Designing an antibody against an ArsR family regulator

The target is an ArsR family transcriptional regulator from Pseudomonadota, or possibly one domain of it: MAITTIMNEHERLSILHCLAAMNDYGTNNSIIQSVCAQFGNNMTMDKIGSHLHWLEEQGLLKLDNHESYTLAYLTQRGMDVEQGRATQPGVKRPGPR

The starting binder is an antibody Fv: VH: QVQLVQSGAEVKKPGSSVKVSCKASGGTSNKYFISWVRQAPGQGLEYLGWILFKFGATKYNEKFKGRVTITADKSTSTAYMELSSLRSEDTAVYYCARNNSKRSLDILSDYWGQGTMVTVSS VL: DVVMTQSPLSLPVTLGQPASISCRSSQSLLTSRGINFLYWFQQRPGQSPRRLIYKGSNRDSGVPDRFSGSGSGTDFTLKISRVEAEDVGVYYCMQSIPGSVTFGQGTKLEIK

Backbone model:
């Protein structure tokens, strides 16, 4: 397994963790970047955009895209994957809590 | 009820630093932002940055990037704003503000500290 | 950067008369979900700012119904239907699109 694949899986899980920690299970890409960076997952805005698009295609979140920013909101399945109640190939499984 | 209490007024010399505290009390959630805003005498409001209290994640107004540091101490429910390399134009009242919104998109709320006057003079 | 422009900057008003404050942004504040990232604050003399209106048109708790916000996208208006003595102060619009927070210059409301 390439290091890039492992990194992508961790980064995607950190995005789901960030959204799950928000009061309405959604936030913007700037906050996602700042929160993920706090936990060692430093991503460019381009990489965050790529992950958000991929996660939406899997049905784990919904996007509201604008020219200068993106809003993301967890779906029910996204919440289940974040909690470990479901699995998604391409997203790291959350550890025991 | 949410209350924000800031540290007292300070008089500083040019080139020094100031650290203003903002203690939050009331409320039950640690999923909120503390924002910092300043107001020079006779001037409008100017945004400095925010901290997402639970995570310590920050974002700064680019105008102040490099001079402003915002931190939080979860054990005392206190946020801090430190401004370095002070100049006379940094003389202002510094406010902290907290969202009490259930929505992650509301960075500023109607809970404001009383303000801290910082005077920079020789 | 998003520039917020208020008009007028000084607003003398006779008690009991309406007042209207305009705020224009350099880019749209409207999301595809119909939410505007636009807020109005009041600052009475010697006091901290107080939020009046959030998301373009929603009154905050405890704000009198004589205050209303309207507009969308780039053009917004705060209206006071009947100015009272307690309304004296400076009014600011603020935008909070992600990655940016900026205030208008302020509008000083005074009683004639």
């Amino acid at each position: 397994m390439a290091i890039t694949t492992i990194m992508n899986e961790h980064e995607r899980l950190s995005i789901l963790h960030c959204l799950a920690a928000m009061n309405d299970y959604g936030t913007n890409n700037s906050i996602i970047q700042s929160v993920c960076a706090q936990f060692g997952n430093n991503m460019t805005m381009d990489k965050i955009g790529s992950h958000l698009h991929w996660l939406e295609e899997q049905g784990l979140l919904k996007l509201d895209n604008h020219e200068s920013y993106t809003l993301a909101y967890l779906t029910q399945r996204g919440m289940d994957v974040e909690q470990g109640r479901a699995t998604q190939p391409g997203v790291k499984r959350p550890g025991p809590r | 009820q949410v209350q924000l209490v800031q540290s007292g007024a300070e008089v500083k010399k040019p080139g020094s630093s100031v650290k203003v505290s903002c203690k939050a009390s009331g409320g039950t959630s640690n999923k909120y932002f503390i924002s910092w805003v300043r107001q020079a005498p006779g001037q409008g409001l100017e945004y400095l940055g925010w901290i997402l209290f639970k995570f310590g994640a920050t974002k700064y107004n680019e105008k102040f990037k490099g001079r402003v540091t915002i931190t939080a101490d979860k054990s005392t429910s206190t946020a801090y704003m430190e401004l370095s390399s002070l100049r006379s134009e940094d003389t202002a009242v510094y406010y902290c503000a907290r969202n009490n919104s259930k929505r992650s998109l509301d960075i500023l709320s109607d809970y404001w500290g009383q303000g801290t006057m910082v005077t920079v003079s020789s | 950067d998003v520039v917020m422009t208020q008009s007028p900057l000084s607003l003398p008003v006779t008690l009991g008369q309406p007042a209207s404050i305009s705020c224009r942004s350099s880019q749209s504040l409207l999301t595809s979900r119909g939410i505007n990232f636009l807020y109005w604050f009041q600052q009475r003399p010697g006091q901290s700012p107080r939020r009046l209106i959030y998301k373009g048109s929603n009154r905050d708790s405890g704000v009198p119904d004589r205050f209303s916000g309207s507009g969308s996208g780039t053009d917004f208006t705060l209206k006071i239907s009947r100015v009272e003595a307690e309304d004296v102060g400076v009014y600011y619009c603020m935008q909070s699109i992600p990655g940016s927070v900026t205030f208008g210059q302020g509008t000083k409301l005074e009683i004639k």

Binder residues carry a VH or VL label, target residues carry none, and numbering runs sequentially along each chain. Every structure and binding outcome here comes from computational prediction, not measurement.

The site has a largely hydrophobic helical face (A21, I31, V35, F39), a loop bearing M22, N23 and D24, and a stretch of strands from D64 to Y73. At the start, VH CDR-H1 and CDR-H2 cover the helices, CDR-H3 meets the loop, and VL lies along the strands. Each new design is made from, and compared with, the best so far, called the working design.

The predicted effect of VL P98Q is that binding gets weaker. This CDR-L3 proline rests against N28 and Y69. Glutamine gives up that packing for hydrogen bonds to S68 and, through its backbone, S30. VL F37 also leaves Y69, and VH K31 loses its bond to the A21 backbone. The new polar contacts apparently do not repay these losses, and the proline stays.

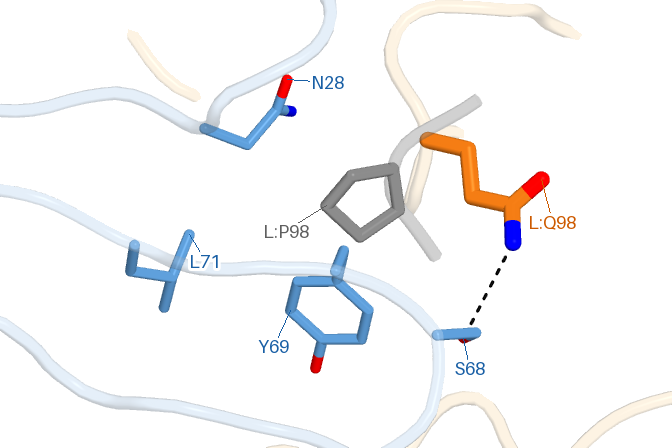
VL P98Q, with the old side chain gray, the new one orange, and target residues N28, S68, Y69 and L71 blue. Here and below, any dashes link polar atoms that lie close in one sampled model; some don't hold up in repeat predictions, and the text doesn't count them.

The VH F55L + VH A57H variant shows greatly reduced predicted binding. In CDR-H2, the phenylalanine lies against A21, V35 and F39, and the alanine against S34 and V35. The variant cannot be placed reliably on the target, so its contacts are unknown. Leucine may cover the hydrophobic patch poorly, or histidine may crowd the helix. Neither swap is kept.

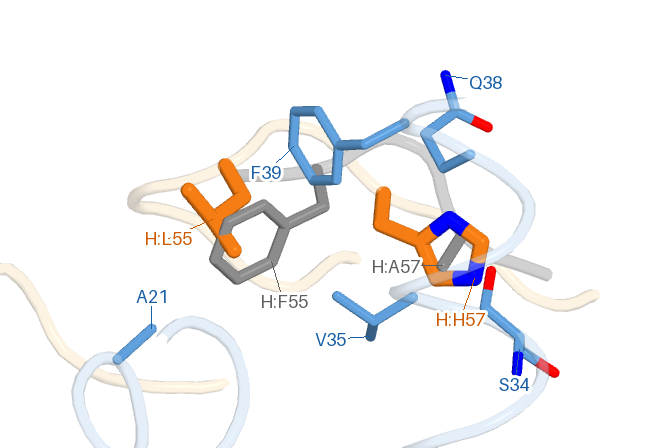
VH F55L + VH A57H, with A21, S34, V35, Q38 and F39.

Following VH S104P + VL P98I, the binder is expected to hold the target less tightly. The CDR-H3 serine touches M22 and hydrogen bonds to D24 and the G26 backbone. Proline, which cannot donate a hydrogen bond, only leans on N23 and D24. VL I98 keeps Y69 but not N28, and VL F37 loses Y69. Either swap could be responsible, and the pair is dropped.

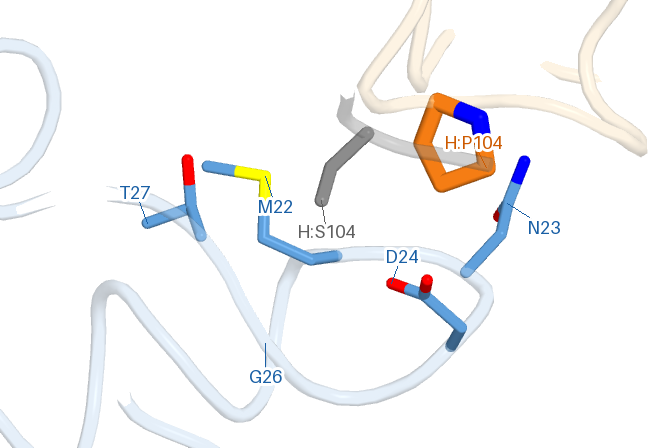
VH S104P, with M22, N23, D24 and G26.

The binder is next altered by VL G99D, and its modelled grip stays about as it was. The CDR-L3 glycine only grazes S30, whereas aspartate hydrogen bonds to it. That bond may merely replace one with water, and the working design is unchanged.

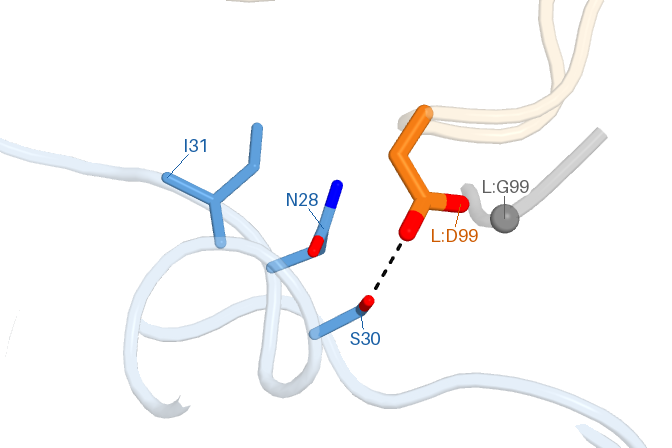
VL G99D near N28, S30 and I31, with the old binder laid onto the new pose.

With VH L52V + VL S32L, the binder is predicted to bind more weakly than the working design. The CDR-H2 leucine brushes M22 and V35, while the shorter valine makes no lasting contact. In CDR-L1, the serine's hydrogen bond to D64 gives way to leucine lying against D64 and H66. The VH T58 backbone also loses its bond to S34. A greasy group beside a carboxylate is a plausible cost, as is the shorter reach, and both swaps are discarded.

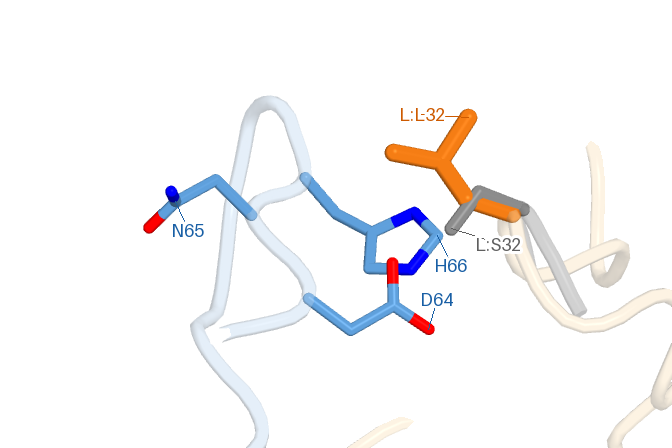
VL S32L, with D64, N65 and H66.

Computed binding by the VH K102S variant resembles that of the working design. This CDR-H3 position skims N23 as lysine and D24 as serine. Neighbouring VH R103 gains packing and a salt bridge with D24, but hydrogen bonds from VH S104 to D24 and VH K31 to the A21 backbone disappear. The changes seem to cancel, and the lysine stays.

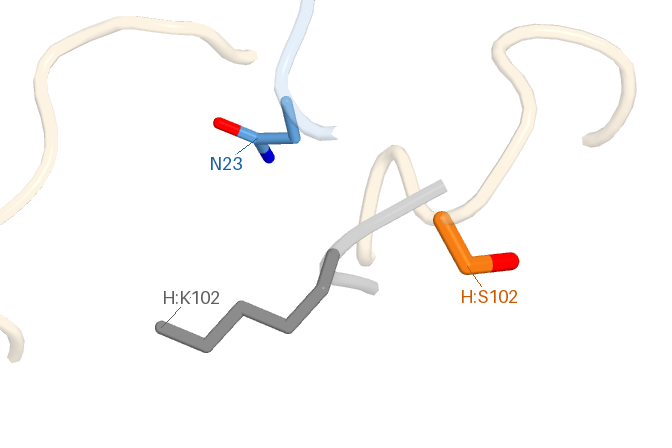
VH K102S, with N23.

The likely effect of VH A57V + VL I97M is a drop in predicted binding. In CDR-H2, valine meets S34 and V35 as alanine does, and the CDR-L3 methionine meets Y69 as isoleucine does. VL T31 gains a hydrogen bond to D64, but those from the VH T58 backbone to S34 and VL Q27 to S68 are lost. The new shapes may nudge their neighbours out of position. Neither is carried forward.

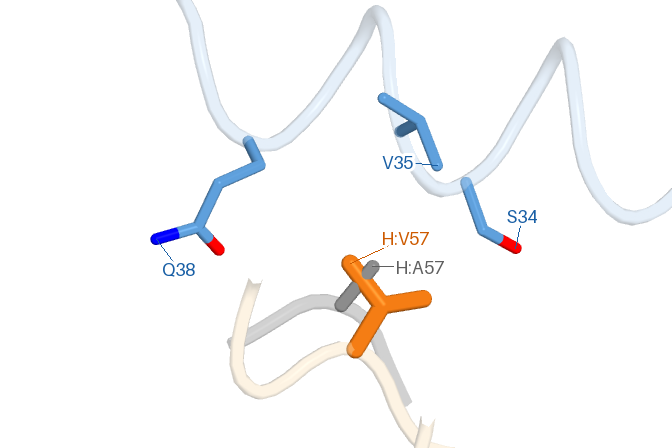
VH A57V, with S34, V35 and Q38.

The VH F33S + VL G99D variant shows essentially unchanged predicted binding. Removing the CDR-H1 ring ends its contact with I31, while the aspartate again bonds to S30. VH K59 gains packing with S30 and a hydrogen bond to S34, as VH K31 and VH T58 lose their bonds to A21 and S34, respectively. Since VL G99D alone is neutral, the ring looks dispensable in this setting. The pair is not adopted.

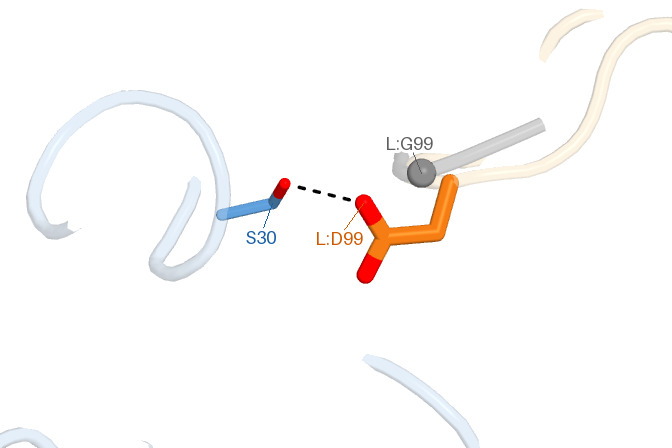
VL G99D, with S30.

Following VL T31H, the binder is expected to bind about as tightly as the working design. The CDR-L1 threonine sits against H66, and the larger histidine sits against L71 instead. This looks like an even trade, and threonine stays.

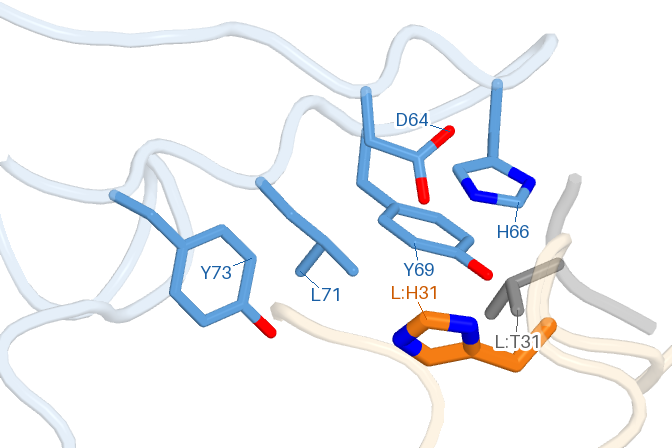
VL T31H, with D64, H66, Y69 and L71.

VH K102P + VL T31S leaves the modelled grip much as it was. Proline settles against M22, where lysine only skims N23, but hydrogen bonds from the VH S101 backbone to N23 and VH S104 to D24 are lost. The VL serine exchanges threonine's packing with H66 for glancing contact with D64, H66 and Y69. Both positions appear tolerant, and neither swap is kept.

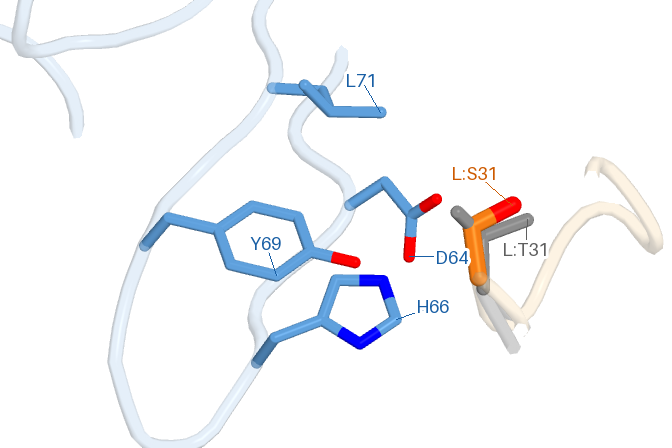
VL T31S, with D64, H66, Y69 and L71.

With VH S29N, the binder is predicted to bind about as strongly as the working design. Neither side chain at this CDR-H1 position engages the target consistently, which probably explains the tie. Elsewhere VH L105 picks up Y73, to no evident benefit. The working design is still the starting sequence.

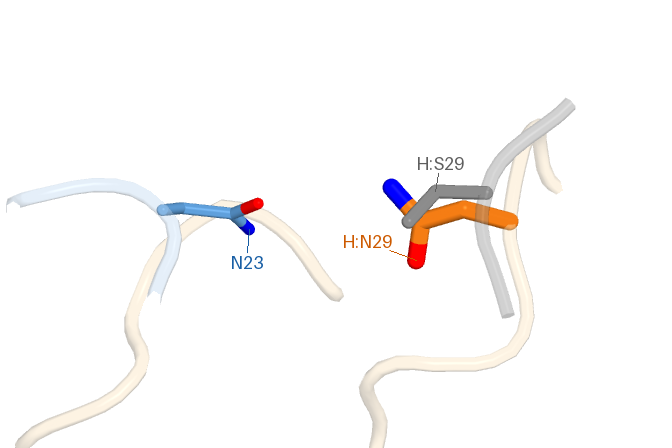
VH S29N, with N23.

Computed binding by the VH S104G + VL R33Y variant is close to that of the working design. Glycine gives up the CDR-H3 serine's packing with M22 and its hydrogen bonds to D24 and the G26 backbone, keeping only a faint touch on D24. In CDR-L1, arginine lies against Y73, while tyrosine lies against D64. The contacts do not explain why those losses cost so little. The serine's bonds may be dispensable, or the tyrosine may compensate. Neither swap is kept.

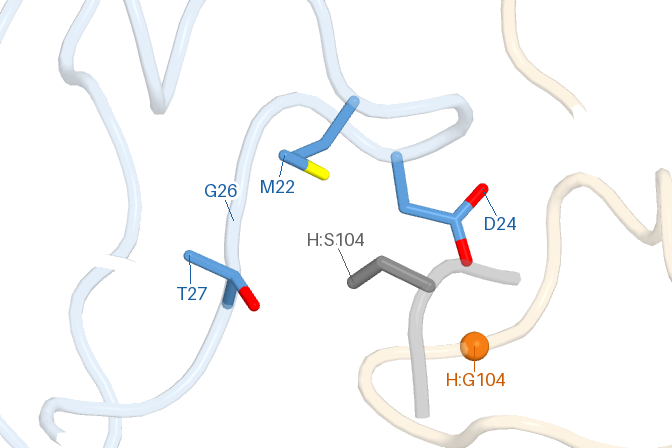
VH S104G, with M22, D24, G26 and T27.

The predicted effect of VH F55Y + VL P98I is that binding gets much stronger. The CDR-H2 tyrosine keeps A21 and F39 and exchanges V35 for H17, while the CDR-L3 isoleucine keeps Y69 and releases N28. VH K31 moves its hydrogen bond from the backbone of A21 to that of A20, and its own backbone bonds to N23. VH F33 gains M22, while VH A57 and VH T58 let go of S34.

Tyrosine preserves a flat ring for the hydrophobic patch and adds a polar tip that may suit the edge near H17. It is tempting to credit it, since VL P98I also appears in a losing pair, but neither swap is tested alone. Both enter the working design.

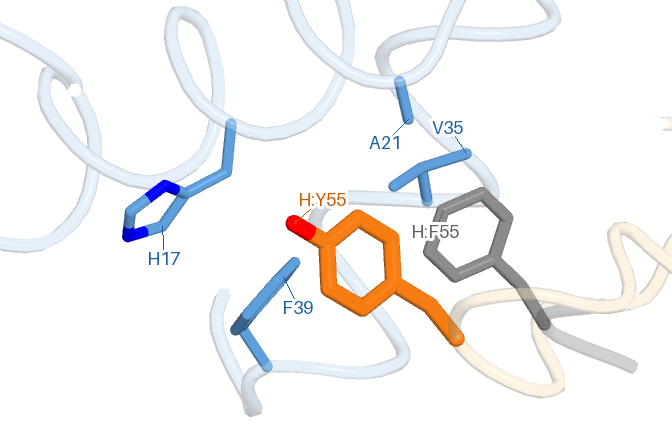
VH F55Y, with H17, A21, V35 and F39.

The VH R103G variant shows improved predicted binding. The CDR-H3 arginine makes only passing contact with N23, and glycine lightly touches N23 and D24. Elsewhere, the VL I97 backbone gains a hydrogen bond to N28. Shedding a bulky, little-used side chain may let the antibody seat better, though the local contacts hardly change. The swap joins the working design.

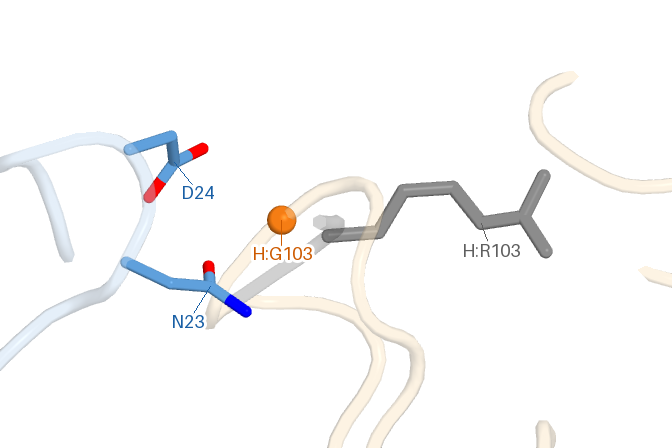
VH R103G, with N23 and D24.

Following VH N100G, the binder is expected to hold the target more tightly. This CDR-H3 position hydrogen bonds to N23 through its backbone, so the bond survives the loss of the side chain. In CDR-H2, VH L52 now settles against M22. Glycine may give the loops room or flexibility to close around that methionine, though the position's own contacts do not explain the gain. The swap is carried forward.

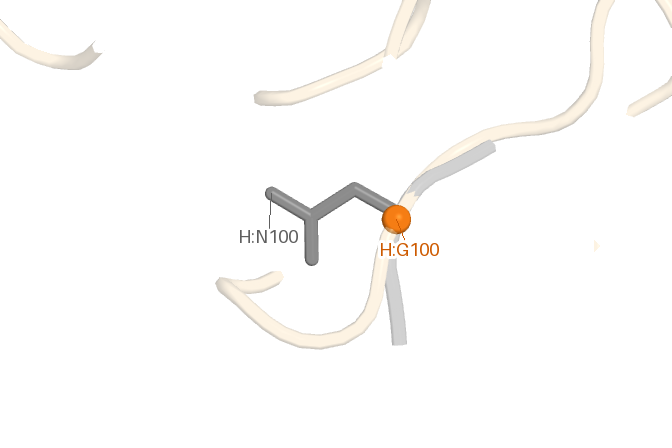
VH N100G, with no target residue close enough to be drawn.

The best design overall carries VH F55Y + VH N100G + VH R103G + VL P98I and is predicted to bind far better than the start, with a confidently modelled interface: VH: QVQLVQSGAEVKKPGSSVKVSCKASGGTSNKYFISWVRQAPGQGLEYLGWILFKYGATKYNEKFKGRVTITADKSTSTAYMELSSLRSEDTAVYYCARNGSKGSLDILSDYWGQGTMVTVSS VL: DVVMTQSPLSLPVTLGQPASISCRSSQSLLTSRGINFLYWFQQRPGQSPRRLIYKGSNRDSGVPDRFSGSGSGTDFTLKISRVEAEDVGVYYCMQSIIGSVTFGQGTKLEIK

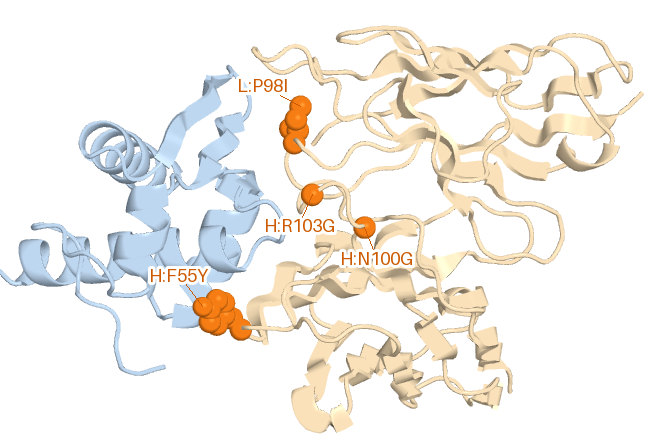
The whole final complex, with the target pale blue, the binder pale orange, and the side chains that differ from the start as orange spheres.

On the helical face, the predictions favor an aromatic ring at VH 55, with tyrosine against H17, A21 and F39 in the best design. Around it, VH F33, VH W50, VH L52 and a small VH A57 cover M22, I31 and V35. At the target's loop, they favor glycines at VH 100 and VH 103, with the CDR-H3 backbone and VH S104 supplying hydrogen bonds to N23, D24 and G26. Along the strands, the favored design sets hydrophobic VL I97 and VL I98 against Y69 and keeps polar VL Q27 and VL S32 for S68 and D64.

The predictions disfavor glutamine at VL 98. They also caution against losing the ring at VH 55, enlarging VH 57, shortening VH 52, and placing proline at VH 104, leucine at VL 32 or methionine at VL 97, although each of these is seen only in a pair. An extra hydrogen bond or salt bridge does not by itself improve a design here. The modelled gains come with close hydrophobic packing and a slimmer CDR-H3.